A minibinder against a DUF1203 domain-containing protein

The site on this betaproteobacterial DUF1203 domain-containing protein posed a problem of mixed chemistry. Its strands and loops set prolines, alanines, leucines and a tryptophan among charged side chains, so a binder had to cover low nonpolar relief without stranding polar groups. All structures and outcomes here were computed, and none was tested by experiment.

Target: MPAYRIIPIDPDFVARARAGRDDQGQLVEHHIAAGGEPLRDQLRRACAGERIILASYCPFESTGPYREYGPVFVSSELPAPAVPAWLPWEGDTPYLGRQIVVRGYSDEERIVDAYVSSRDQADADIARLFAQPDIRFILMRFAAWGCYALRLERQEPPEPAGSGG

Starting minibinder: GVFSEEDKEAIRSYFSPYLNSEVEEIRKFAESLLKLTEDPEFSPESMRKLVEENVTDPIVKAYLKHQIDMLIYYLRRR

The 78-residue binder initially met the target mainly through helix 4, which ran from target C47 and E50 to W86 and E90. Helices 1 and 2 added contacts along target P79 to A82. Each mutant was compared with the working design, the best one up to that point.

1. On this prediction, Y18V/A62L would make binding weaker. Binder Y18, in helix 1, had rested against target P81 and hydrogen-bonded to the backbone of A82, while A62, in helix 4, had grazed target C47. Valine could supply neither that reach nor that bond, but the mutant could not be placed reliably, leaving the cause uncertain.

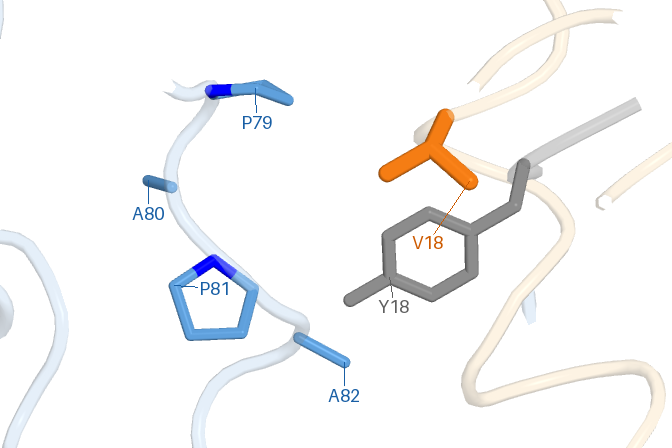
Binder Y18V near target P79 to A82, with the old side chain gray, the new one orange and target residues blue. The close-ups each come from a single predicted structure, whose polar contacts are dashed; the discussion ignores those that don't recur across predictions.

2. The I59M/H66Q mutant, built from the working design, was predicted to be much the weaker binder. In helix 4, I59 had lain against target C47 and E50, and H66 had touched R44 and bonded to the L43 backbone. No dependable arrangement emerged, perhaps because both new side chains were more flexible.

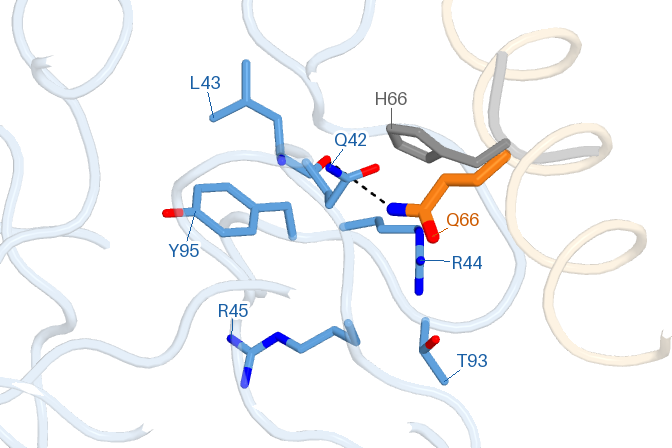
Binder H66Q near target Q42, L43 and R44.

3. The computed effect of Q67L/R76L on binding was neutral, and the working design stayed. Both positions lay in helix 4, where leucine kept Q67's contact with target P81 and position 76 made no lasting contact either way. Binder Y14 gained a bond to the target A82 backbone while R77 lost its salt bridge to target D123, changes that may have offset each other.

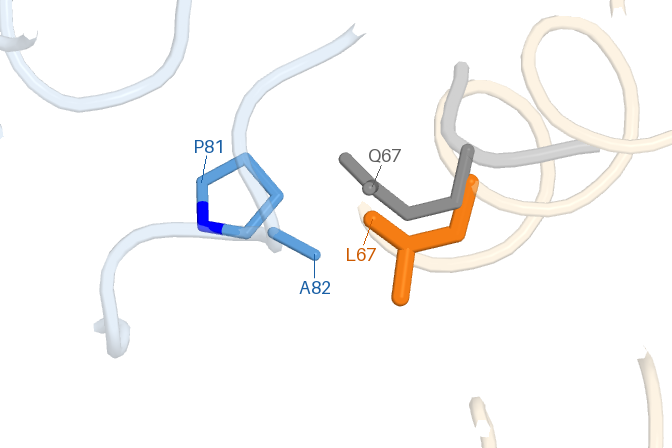
Binder Q67L near target P81 and A82.

4. In predicted binding, Y18F/Y63H was a step backward. Binder Y63, in helix 4, had covered target Q42, L78 and P79 and bonded to the P79 backbone. Histidine shortened that side chain, and phenylalanine removed the hydroxyl of Y18. Either could have cost a backbone hydrogen bond, though the modelled complex was too uncertain to tell.

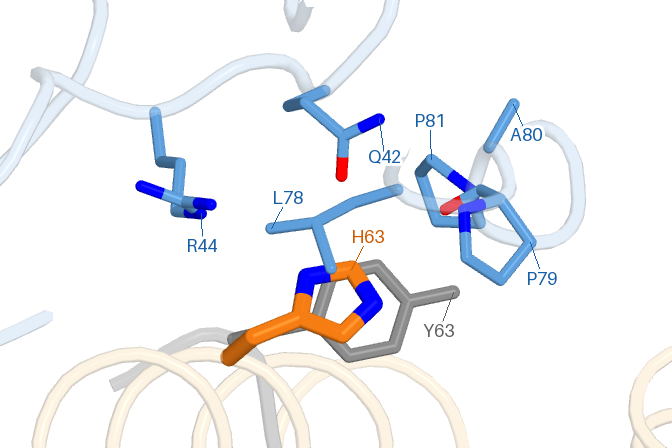
Binder Y63H near target Q42, L78 and P79.

5. Y14M/I26M/M70L was expected to weaken binding greatly. Binder Y14 in helix 1 had touched target A82, I26 in helix 2 had met P79, and M70 in helix 4 had reached P88. The replacements were all nonpolar, yet gave no trustworthy placement, suggesting that shape mattered as well as hydrophobicity.

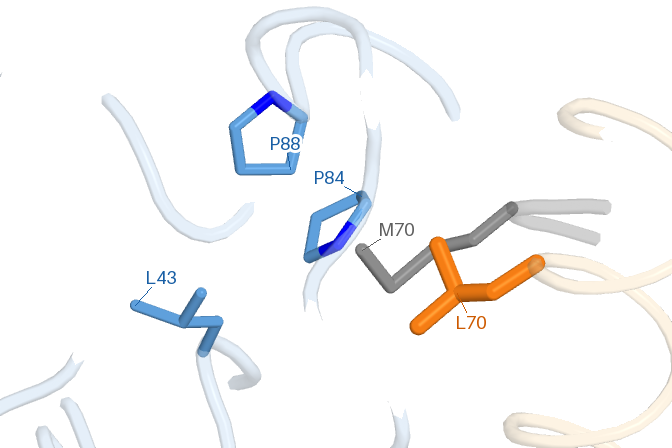
Binder M70L near target L43, P84 and P88.

6. Made from the working design, A62K/Y63A was the stronger binder in the prediction and was carried forward. Lysine made fuller contact with target C47, while A63 gave up the tyrosine's contacts and lay against target E50. The binder shifted: Y14 and P17 met target P81, and Y14 formed a backbone-to-backbone bond with target A82, although Y18 and H66 lost their original hydrogen bonds. Removing the ring may have allowed this reseating, but neither replacement was tried alone.

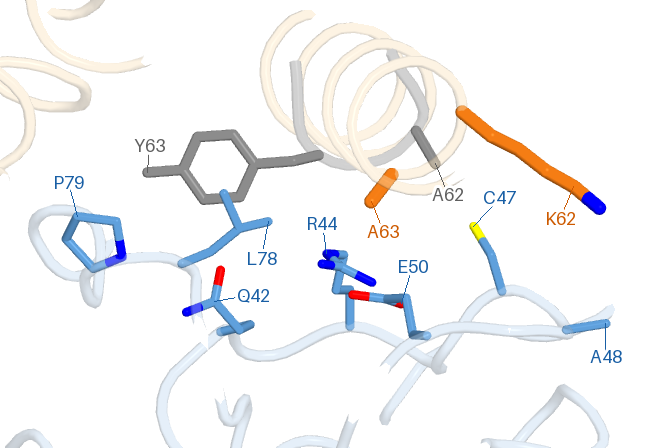
Binder Y63A and A62K near target R44, C47, E50 and L78.

7. The predicted effect of A63L/L64R was strongly detrimental. In helix 4, A63 had sat against target E50, and L64 had only brushed L78. No reliable complex was obtained. Leucine may have crowded the new fit, or arginine may have suited a nonpolar position poorly.

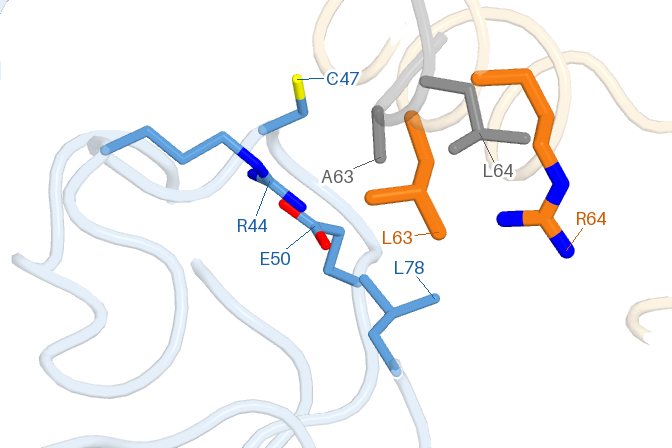
Binder A63L and L64R near target R44, E50 and L78.

8. For modelled binding, Y18L/Y73I was a long step backward. Binder Y18 had by then spanned target P79 and P81 and bonded to the P79 backbone, while Y73, in helix 4, had lain against target E90. The aliphatic replacements offered neither flat rings nor hydroxyls, a possible reason that no convincing placement was found.

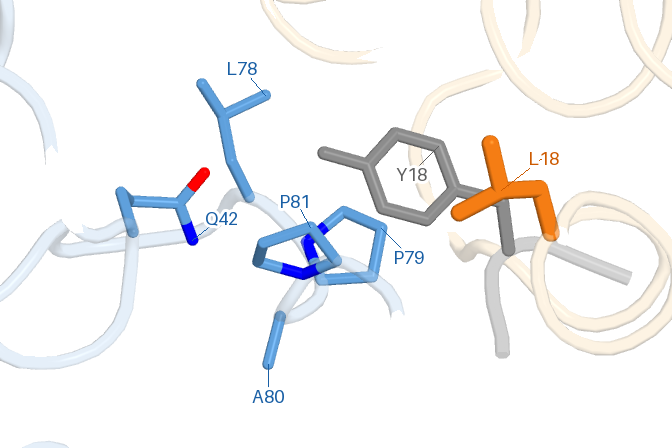
Binder Y18L near target P79, A80 and P81.

9. According to the prediction, Y14F/R77H/R78V would make binding much weaker. F14 preserved the tyrosine's contacts with target P81 and A82. At the end of helix 4, H77 removed a positive charge near target R119, which should have been helpful. However, V78 in the following loop scarcely reached target W86, where arginine had rested, and binder A63 left target E50. These small losses did not readily explain so large a decline.

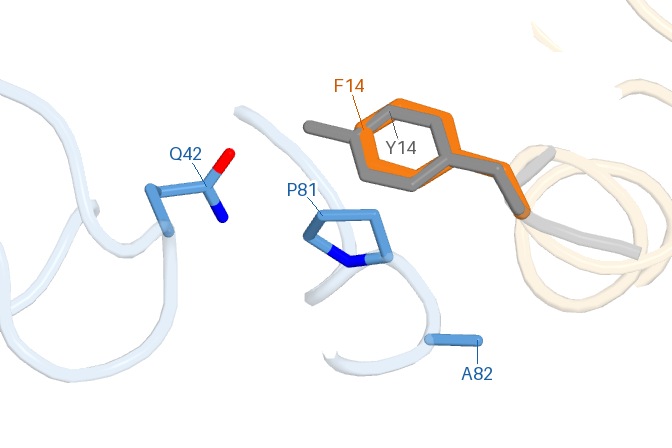
Binder Y14F near target Q42, P81 and A82.

10. The Y18A/V60I/A63Q mutant was computed to bind far more weakly than the working design and had no well-defined position. Alanine removed the ring that had covered target P79 and P81. In helix 4, isoleucine enlarged V60, which had skimmed target E77 and L78, and glutamine added bulk beside target E50. Lost contact and crowding were both plausible causes.

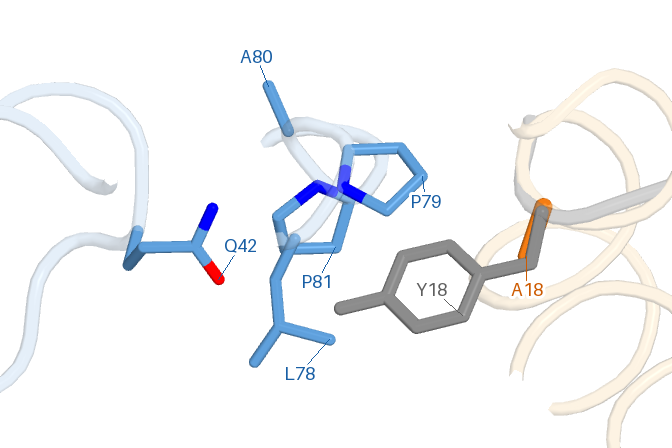
Binder Y18A, laid onto the earlier design's pose, near target P79, A80 and P81.

11. The modelled effect of P17Q/Y74N was detrimental. In helix 1, position 17 moved from target P81 to A82. In helix 4, Y74 had touched target P84 and P88, whereas N74 met P84 and W86 and bonded to the backbone of A85 and W86. Those gains were apparently outweighed, since binder Y14 and Y18 lost their bonds to the target backbone and A63 left target E50.

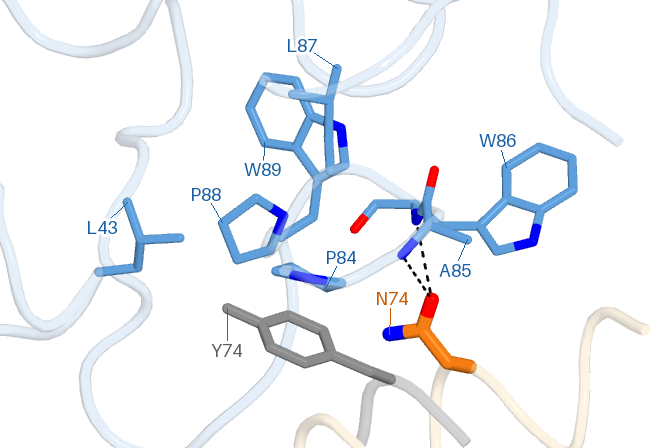
Binder Y74N near target P84, A85, W86 and P88.

12. As predicted, A63W/M70V was a major setback for binding. Tryptophan left target E50 to cover L78 and P79 and bond to Q42, while position 70 exchanged target R44 for E90. The binder shifted and lost the Y14 and P17 contacts gained in mutant 6, though Y14 touched target A82 and Y18 bonded to the A80 backbone. The large ring may have forced a poorer overall fit.

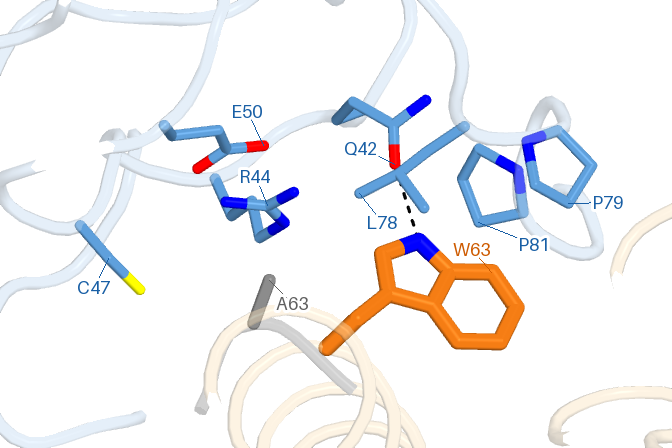
Binder A63W near target Q42, E50, L78 and P79.

13. A63V/L64K/Y73L would, on this prediction, weaken binding severely. V63 reached target R44 and L78 as well as E50, K64 lost the light touch on L78, and L73 stayed against E90. Elsewhere, binder I26 left target P79, Q67 lost a bond to target Q42, and Y74 left target P88. Even modest added bulk at 63 may have disturbed the fit, though the other replacements could have been responsible.

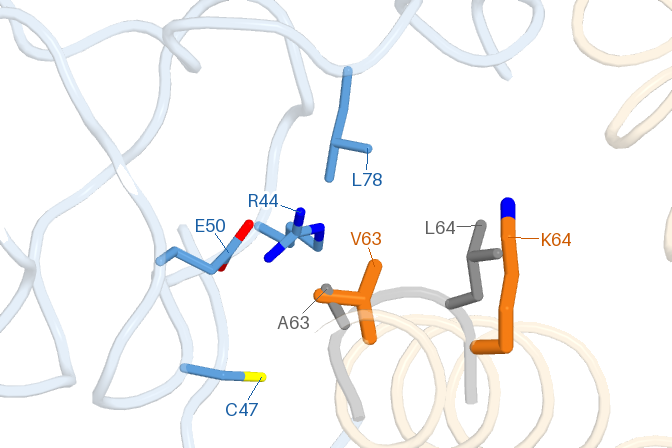
Binder A63V and L64K near target R44, E50 and L78.

14. Built from the working design, I26H/L64P was predicted to be far the weaker binder, with no credible docking. Histidine put a polar ring where isoleucine had met target P79. Proline, replacing the leucine beside target L78, lacked the backbone NH that a helix uses and may have distorted helix 4.

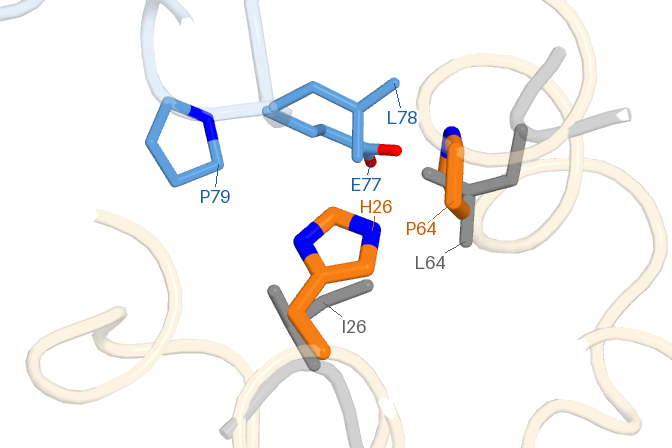
Binder I26H and L64P, laid onto the earlier design's pose, near target E77, L78 and P79.

15. The predicted effect of F42A/K62E/Y74D was favorable, and this mutant became the working design. Binder loop position 42 had no stable target contact before or after, and E62 kept the contact with target C47 despite the reversed charge. D74 gave up target P88, lay against P84 and A85, and bonded to the backbone of A85 and W86, as suits a carboxylate facing backbone NH groups. The binder shifted, with H66 regaining its bond to target L43 and Q67 meeting P81, while Y14 and P17 left P81 and Y14 lost its A82 bond. N74 had made similar bonds in a weaker mutant, so those bonds alone did not explain the gain.

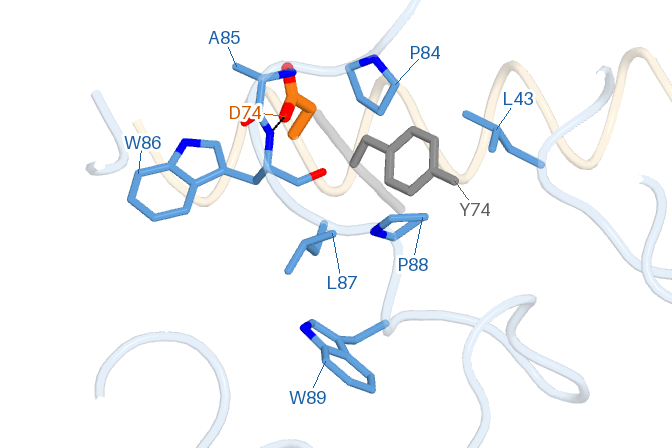
Binder Y74D near target P84, A85 and W86.

16. In computed binding, Y14A/S21Y was an improvement, and it was kept. Binder S21, in the loop after helix 1, had hardly reached target P79. Tyrosine lay along target E77, L78 and P79 and hydrogen-bonded to target R18 and the E77 backbone. A14 retained only a trace of Y14's contact with target A82 and P84, and binder Y18 left P81. Meanwhile H66 settled against target L43, Q67 bonded to the P79 backbone, and Y73 reached W86. The new tyrosine probably drove the gain, although it was not isolated.

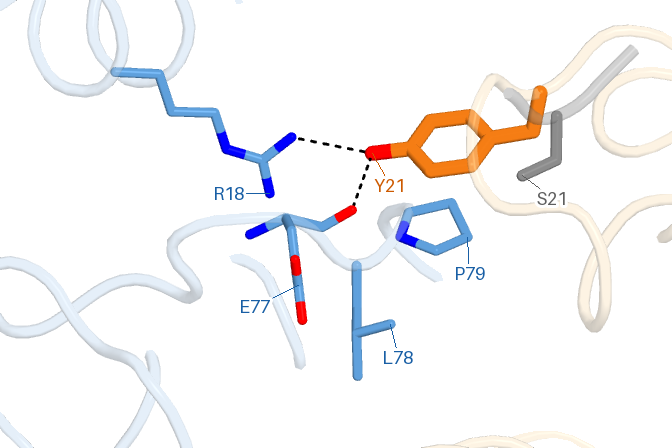
Binder S21Y near target R18, E77, L78 and P79.

The best design overall was mutant 16, carrying Y14A/S21Y/F42A/A62E/Y63A/Y74D. It was predicted to bind far better than the starting design, with a confidently modelled interface.

Final minibinder: GVFSEEDKEAIRSAFSPYLNYEVEEIRKFAESLLKLTEDPEASPESMRKLVEENVTDPIVKEALKHQIDMLIYDLRRR

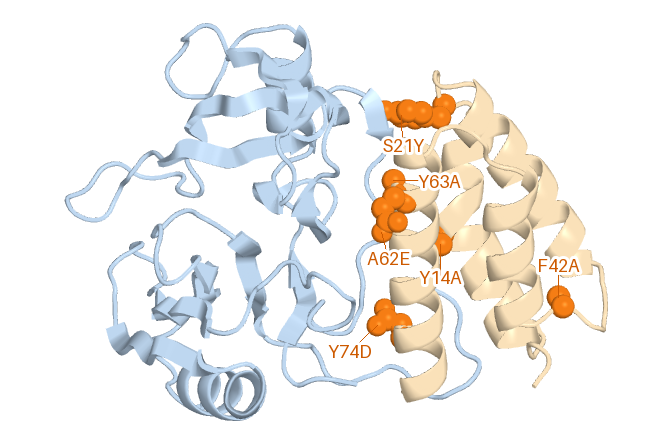
The final complex, with the target pale blue, the binder pale orange and side chains changed from the start as orange spheres.

The predictions favored side chains that covered the target's low relief while bonding to its backbone. Around target E77 to A80, this meant tyrosines at binder 18 and 21, with nonpolar I26 against P79. Along helix 4, I59 met target G49 and E50, position 62 accepted either charge beside C47, H66 and Q67 bonded to the backbone of L43 and P79, and M70 covered L43 and P81. At the far end, a short hydrogen-bond acceptor, D74, suited the backbone of target A85 and W86, while binder Y73 and R77 rested against W86.

The predictions disfavored mutants that replaced binder Y18 or I26, enlarged A63, or put a charge or proline at 64. Because every mutant combined replacements, these were recurring associations rather than isolated effects. Extra contacts at one position were not enough when the rest of the interface loosened.